# Mutating a nanobody against a Mycolicibacterium DUF732 domain-containing protein

The target, a DUF732 domain-containing protein from Mycolicibacterium: MFDRRRVVSKIGVTLGAIALGTAASLAQAAPAAADNEQFLHGLEERYAFMTPQQLLAAGHKACAVVNTGVPAADASDVIDHQWGLSPSVAMDIVTSAITNLDC

The starting nanobody, numbered sequentially along the chain: EVQLVESGGGVVQPGGSLRLSCAASGSIDDILLMAWYRQAPGKQRELVALITARGRIRSADSVKGRFTISRVNAKDTVYLQMNSLRPEDTALYYCYMFAKVDGDSGQYWGQGTLVTVSS

Predicted starting complex, target first:
């Protein structure tokens, strides 16, 4: 016997979040597509050996590390190691992530 | 599921030493960064020391020369050797790992181990 109330409950909560405008302002004040476009700007051309999806994945992992308080240089070492990039490519990704992604 | 288990906290007199340990339980593909953070009462959590997969070590200026982070590659274990302890080192110390698990990298935090330095 599965719980149908959980589905209805979650729909009601979602409506409340949308109707209060706080979710709308947060969701739309941080339009991920615009941030991603700014992050990718220039990186796609310089590092065509990576897809935009690969660049974004690296950027978000860099943000996760930096958001704990790890300095950018050490976050760069994590990115370098994980993707086998040169130090300059890794630092460029980290710098762009700090500047353009919400980290 | 990966869990971090901390140990080695306790009460010690100024000038004393403690060694904190953190071991990961579960299967980890690769550990990309290990670190120790601390949070004193009424203060924000701060980075104490880190070690990257390539072996780069960084320590906060306040602990430089007194605290040493190290790791044991075969055990997924990180240590913090704490020497010349001062009352201002009193804090809850957290283990942190950024690690690849099942093909995806993510963050893992321990629950914290308390270090008290008092005369």
């Amino acid at each position: 016997m599965f719980d149908r109330r959980r589905v209805v409950s979650k729909i009601g909560v979602t409506l409340g979040a949308i109707a209060l405008g706080t979710a709308a302002s947060l969701a739309q004040a941080a339009p991920a597509a615009a941030d991603n476009e700014q992050f990718l700007h220039g990186l796609e051309e310089r590092y065509a050996f990576m897809t935009p999806q690969q660049l974004l994945a690296a950027g978000h992992k860099a943000c996760a590390v930096v958001n704990t308080g790890v300095p950018a240089a050490d976050a760069s070492d994590v990115i370098d190691h994980q993707w086998g990039l040169s130090p300059s490519v890794a630092m460029d990704i980290v710098t762009s992530a700090i500047t353009n992604l919400d980290c | 599921e990966v869990q971090l288990v901390e140990s080695g906290g306790g009460v010690v007199q100024p000038g004393g030493s403690l060694r904190l340990s953190c071991a990961a339980s579960g299967s980890i593909d690769d550990i990309l960064l290990m670190a120790w953070y601390r949070q004193a009462p009424g203060k924000q959590r701060e980075l104490v020391a880190l070690i990257t997969a390539r072996g780069r070590i960084r320590s906060a200026d306040s602990v430089k020369g007194r605290f040493t982070i190290s790791r044991v590659n075969a055990k997924d274990t990180v240590y913090l050797q704490m020497n010349s302890l001062r009352p201002e080192d009193t804090a809850l110390y957290y283990c942190y790992m950024f690690a690849k698990v099942d093909g995806d990298s993510g963050q893992y935090w321990g629950q914290g181990t308390l270090v008290t330095v008092s005369s």

All structures and binding outcomes here are computed predictions, with no measured affinity behind them.

Candidate 1. Y96N, in the binder's CDR3, seems to hurt predicted binding. It trades a large aromatic ring for a small polar amide. Neither this variant nor the starting design settles into a reliable position on the target, so contacts cannot explain the difference. The starting design remains the running best.

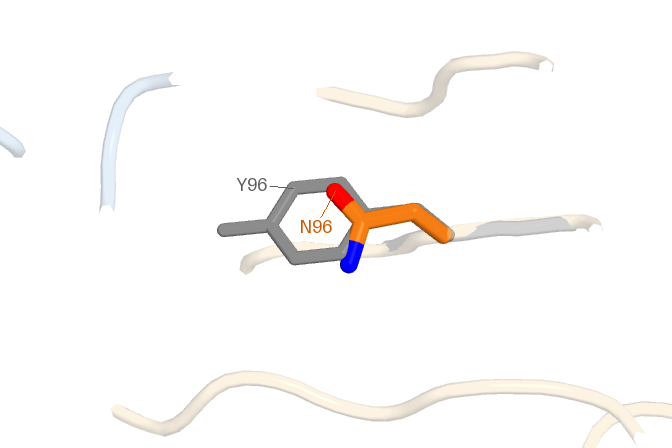
Y96N, with the old binder laid onto the new pose and no target residue near enough to draw; close-ups show old side chains in gray, new ones in orange and target residues in blue. Here and below, any dashes link polar atoms that lie close in one sampled model; the text counts only contacts that most of the models share.

Candidate 2. When L50F is modeled, the complex with the target is destabilized. The mutation puts a bulkier, more rigid side chain into CDR2, but the binder's placement is uncertain with either residue and offers no explanation. Leu50 stays.

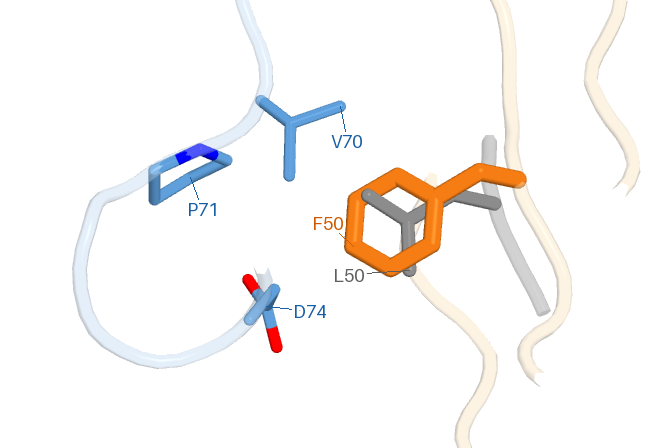
L50F, with target residues Val70, Pro71 and Asp74.

Candidate 3. Y96M is a probable improvement in predicted binding. The binder now takes up a well-defined position, with its Met96 against Thr68 of the target. Methionine is nonpolar and flexible, so it may fit beside the threonine more easily than bulky tyrosine or polar asparagine. This becomes the running best.

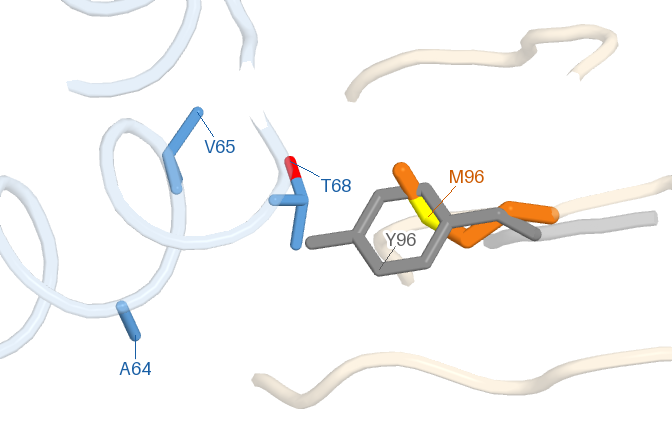
Y96M, with target residues Ala64, Val65 and Thr68.

Candidate 4. If you make D30T in CDR1, predicted binding drops sharply. In the running best, the binder's Asp30 hydrogen-bonds to the target's His81; with threonine, the whole complex becomes uncertain. A branched, neutral side chain is probably a poor substitute for a carboxylate as the histidine's partner. Asp30 stays.

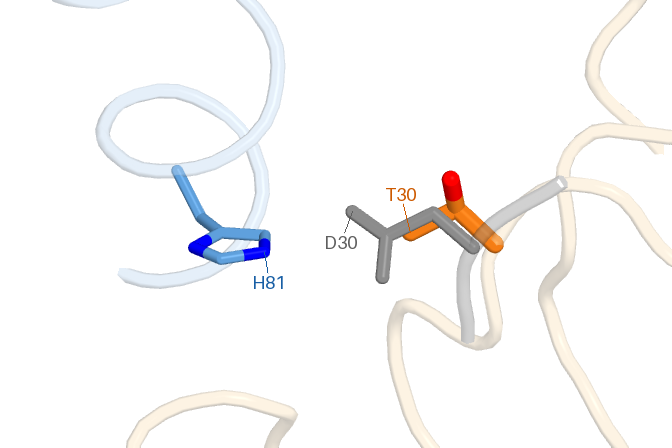
D30T, with target residue His81.

Candidate 5. Versus the running best, the L50F variant, this time carrying Met96, is predicted to be a much weaker binder. The binder's Leu50 rests against the target's Val70 and Asp74, and phenylalanine leaves no dependable binding arrangement. Having fared worse in both backgrounds, the ring may simply be too large for this space.

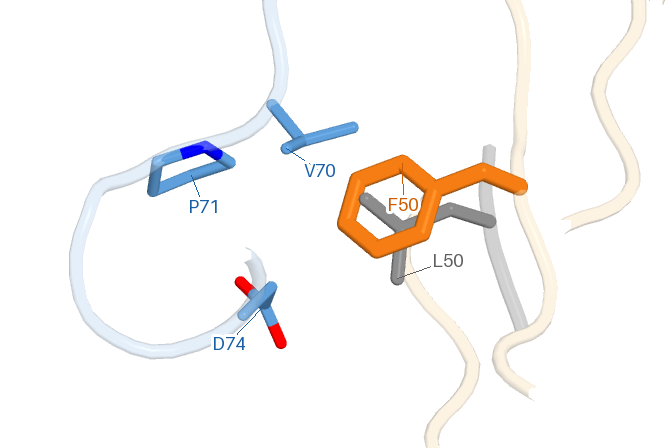
L50F in the Met96 background, with target residues Val70, Pro71 and Asp74.

Candidate 6. According to the prediction, S105M in CDR3 makes the binder better at holding the target. Ser105 hydrogen-bonds to the target's Gln82 and, through its backbone, to Lys61. Methionine keeps the backbone bond, gives up the other, and lies against the target's Lys61 and Val65. The added nonpolar contact appears to outweigh both that loss and the binder's Thr52 letting go of the target's Asp77. The running best is now Y96M/S105M.

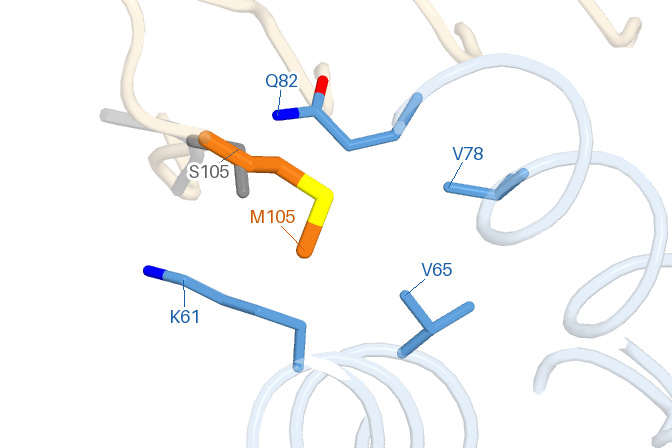
S105M, with target residues Lys61, Val65, Val78 and Gln82.

Candidate 7. M96Y, which restores the original residue, seems to hurt predicted binding badly. Tyrosine still touches the target's Thr68, but the binder shifts. Its Phe98 loses the target's Ala64 and Thr68, and its Asp104 loses a salt bridge to the target's Lys61. The larger ring probably keeps its own contact at its neighbors' expense, so Met96 stays.

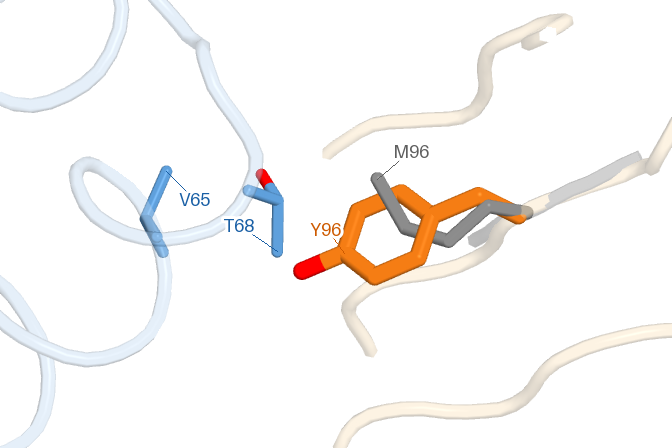
M96Y, with target residues Val65 and Thr68.

Candidate 8. When F98Y is modeled in CDR3, the complex is strongly destabilized. The binder's Phe98 covers Ala64, Val65 and Thr68 on a target helix, whereas the tyrosine variant cannot be placed with any assurance. The only addition is a hydroxyl, which may find neither room nor a partner on this largely nonpolar patch.

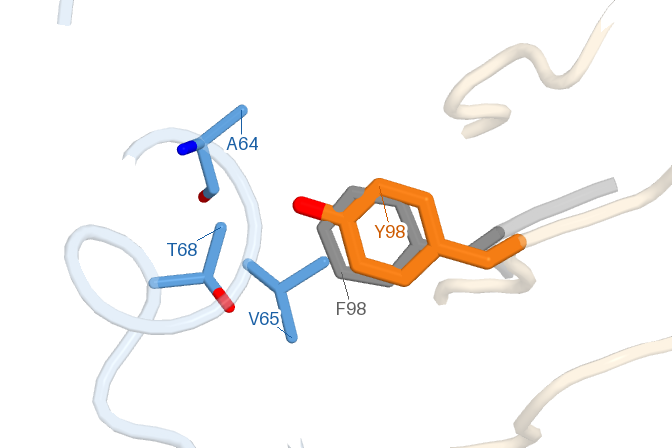
F98Y, with target residues Ala64, Val65 and Thr68.

Candidate 9. R58H in CDR2 is a probable wash for predicted binding. The binder's Arg58 forms a salt bridge with the target's Asp74, while histidine leans on Pro71 instead. Elsewhere, binder Arg56 loses its bridge to target Asp77, but binder Thr52 hydrogen-bonds to that aspartate and binder Arg54 gains contact with it and with target His81. These changes may cancel out. Arg58 is retained.

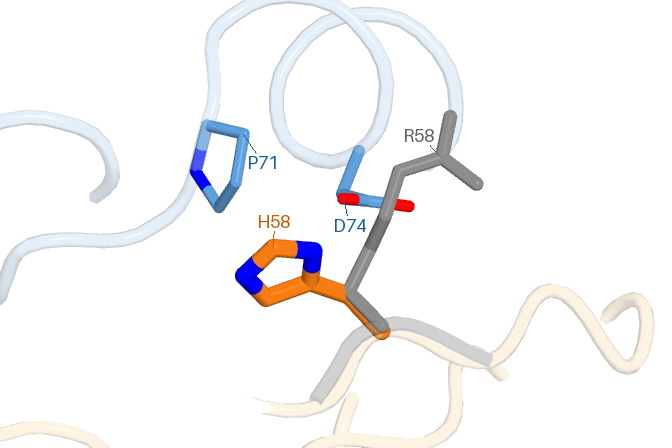
R58H, with the old binder laid onto the new pose, and target residues Pro71 and Asp74.

Candidate 10. If you make R56Y in CDR2, predicted binding falls steeply. The binder's Arg56 forms salt bridges with both Asp74 and Asp77 of the target, and with tyrosine no convincing complex emerges. A neutral ring presumably cannot replace a positive charge facing two carboxylates.

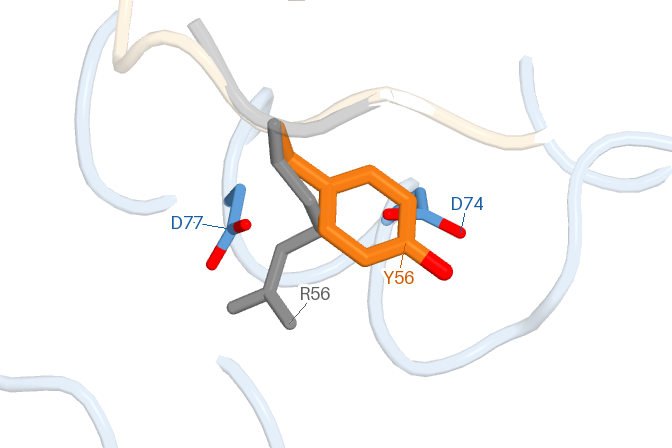
R56Y, with the variant laid onto the earlier design's pose, and target residues Asp74 and Asp77.

Candidate 11. Versus the running best, the R54K variant is predicted to be about as good a binder. At this CDR2 position, lysine preserves arginine's salt bridge to the target's Asp80 and also lies against Asp77 and Asp80. The binder's Thr52 regains contact with target Asp77. Either positive side chain seems to serve, and Arg54 stays.

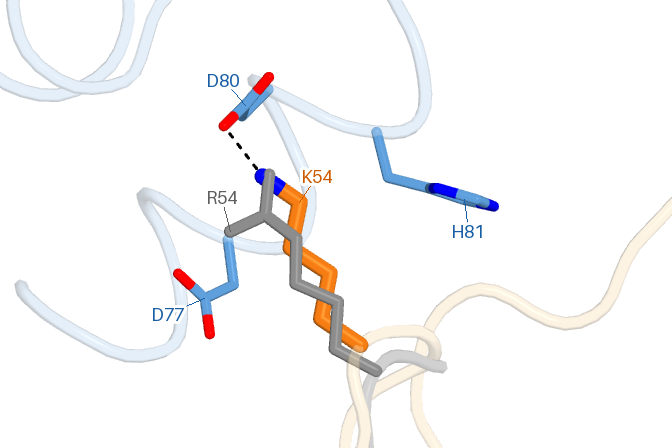
R54K, with target residues Asp77, Asp80 and His81.

Candidate 12. According to the prediction, F98L makes the binder far worse at holding the target. Phenylalanine's contacts with the target's Ala64, Val65 and Thr68 give way to an unresolved binding position. Leucine is hydrophobic too, so the patch seems to need the breadth of a flat ring as well.

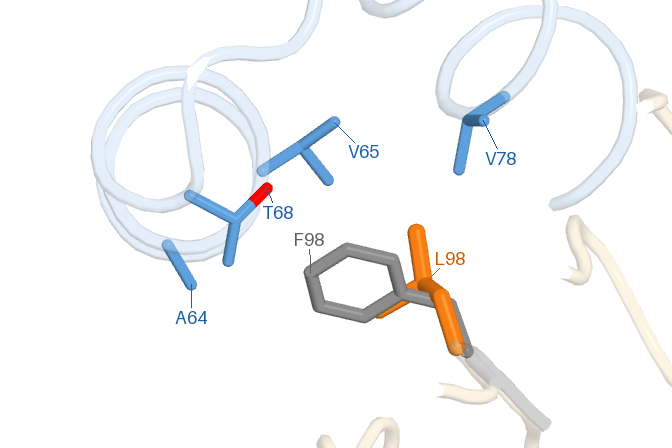
F98L, with the variant laid onto the earlier design's pose, and target residues Ala64, Val65, Thr68 and Val78.

Candidate 13. T52A in CDR2 seems not to matter for predicted binding. The binder's Thr52 only grazes the target's Asp74 and Asp77, and alanine makes no lasting contact, so there is probably little to lose. Binder Met105 gains contact with target Gln82, while binder Ala53, Met96 and Phe98 lose target His81, Thr68 and Ala64, respectively. Thr52 is kept.

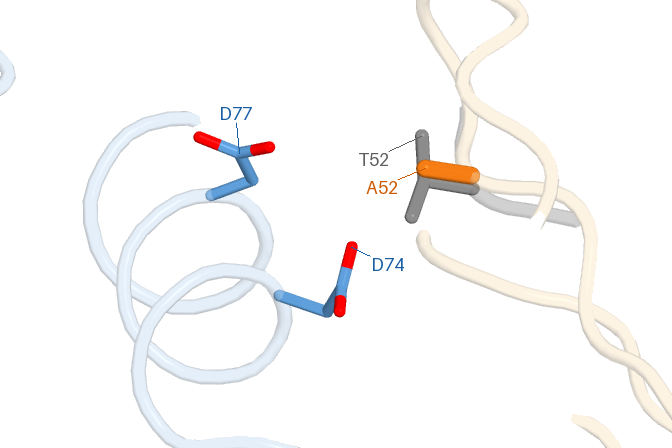
T52A, with target residues Asp74 and Asp77.

Candidate 14. When M105D is modeled, the complex is severely destabilized. The binder's Met105 lies along the target's Lys61 and Val65, and with aspartate the binder has no trustworthy placement. A nearby lysine does not guarantee a useful salt bridge. Since neutral serine is tolerated and methionine does better, the likely problem is burying a charge beside the valine.

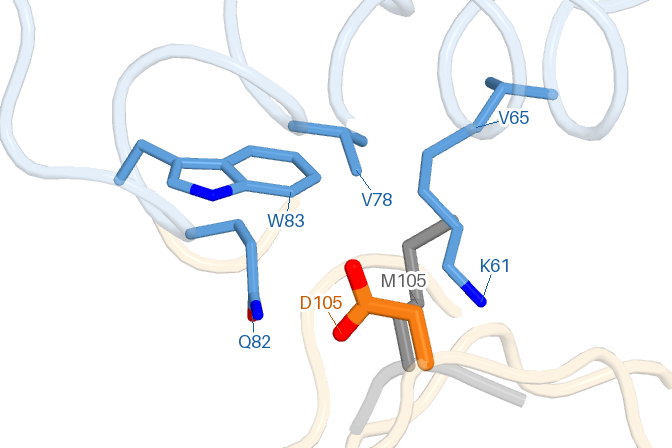
M105D, with the variant laid onto the earlier design's pose, and target residues Lys61, Val65, Val78, Gln82 and Trp83.

Candidate 15. D30E is a probable wash in the prediction. Glutamate keeps the hydrogen bond to the target's His81 and also rests against it. The binder's Thr52 gains a hydrogen bond to the target's Asp77, which binder Arg54 now touches too. Set beside the threonine result, this suggests that the carboxylate matters more than its exact reach. Asp30 stays.

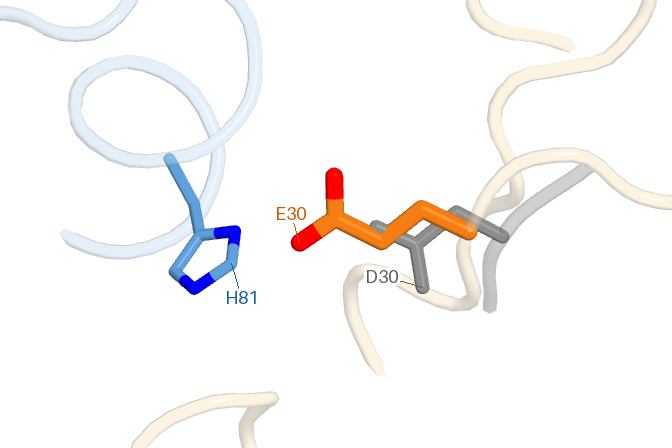
D30E, with target residue His81.

Candidate 16. If you make R56L, predicted binding goes far down. Leucine cannot reproduce arginine's salt bridges to the target's Asp74 and Asp77, and the binder's position becomes unreliable. Both an aromatic and an aliphatic replacement fare badly, which points to the lost charge as the shared cause.

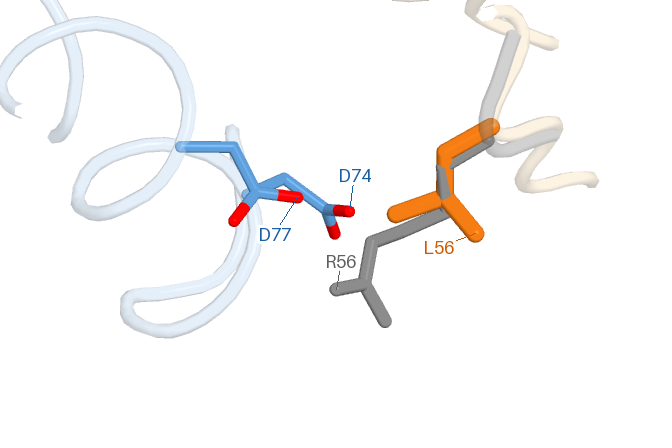
R56L, with the variant laid onto the earlier design's pose, and target residues Asp74 and Asp77.

Candidate 17. Versus the running best, the K100H variant is predicted to be the weaker binder. Lys100, in CDR3, only brushes the target's Gln82, whereas histidine sits against it and forms a hydrogen bond. The contacts do not explain this result, a reminder that a new bond need not be a net gain. Lys100 stays.

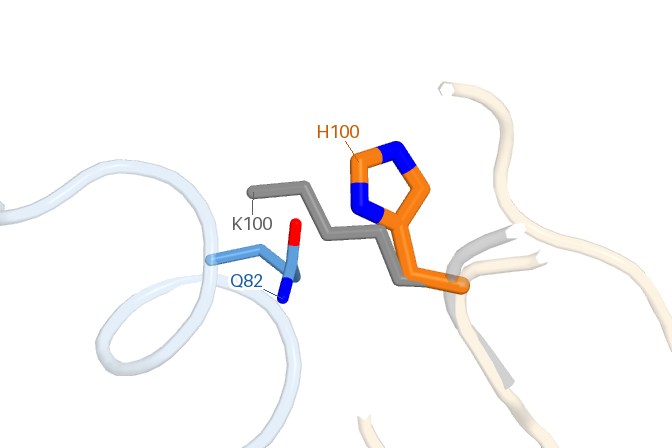
K100H, with target residue Gln82.

Candidate 18. According to the prediction, F98I makes the binder much worse at holding the target. Isoleucine reaches only the target's Val65, giving up Ala64 and Thr68, and the binder's Met105 loses its own contact with that valine. As with leucine, a smaller, branched side chain apparently cannot cover the patch.

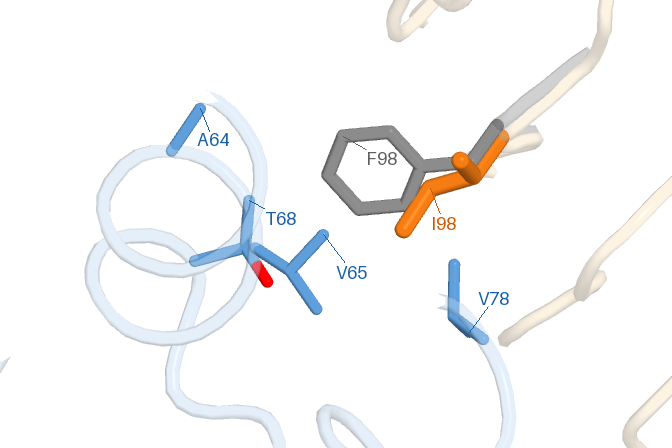
F98I, with target residues Ala64, Val65, Thr68 and Val78.

Candidate 19. A53G in CDR2 seems to help predicted binding greatly. The binder's Ala53 presses against the target's His81, which glycine hardly reaches. Binder Thr52 now rests on and hydrogen-bonds to target Asp77, and binder Arg54 touches it too, although binder Arg56 loses its salt bridge there. Similar gains appear with R58H and D30E without benefit, so contacts alone do not explain the result. Removing the methyl group may relieve crowding or allow a more comfortable backbone turn. This becomes the running best.

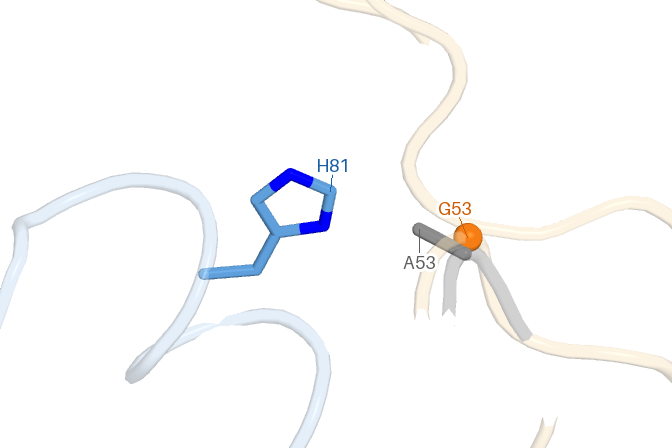
A53G, with target residue His81.

The overall best design is A53G/Y96M/S105M, predicted to bind far better than the start and with a confidently modeled interface: EVQLVESGGGVVQPGGSLRLSCAASGSIDDILLMAWYRQAPGKQRELVALITGRGRIRSADSVKGRFTISRVNAKDTVYLQMNSLRPEDTALYYCMMFAKVDGDMGQYWGQGTLVTVSS

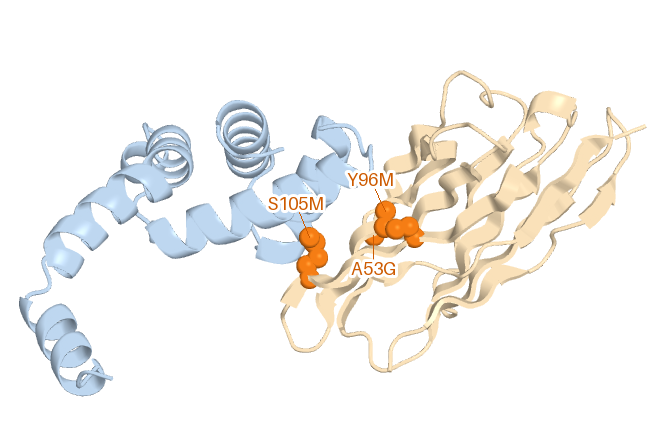
The final complex, with the target in pale blue, the binder in pale orange and side chains that differ from the start as orange spheres.

The predictions favor well-fitted nonpolar side chains against the target helix bearing Lys61, Ala64, Val65 and Thr68. On the binder, that means phenylalanine at 98 and methionine at 96 and 105. Leu50 suits the target's neighboring Val70 and Asp74. In the final model, the binder's Leu32 and Leu33 both meet target Val78, its framework Tyr37 hydrogen-bonds to target Thr68, and its Asp104 pairs with target Lys61, though none of these four is tested by mutation.

Against the target helix bearing Asp74, Asp77, Asp80 and His81, the predictions favor complementary polar groups. The binder does best with arginine at 56, arginine or lysine at 54, an acidic side chain at 30 and glycine at 53. Positions 52 and 58 tolerate the replacements tried, though only before Gly53 is introduced.

The predictions argue against tyrosine or asparagine at binder position 96, phenylalanine at 50, and tyrosine, leucine or isoleucine at 98. They also disfavor uncharged replacements at 56, threonine at 30, histidine at 100 and aspartate at 105.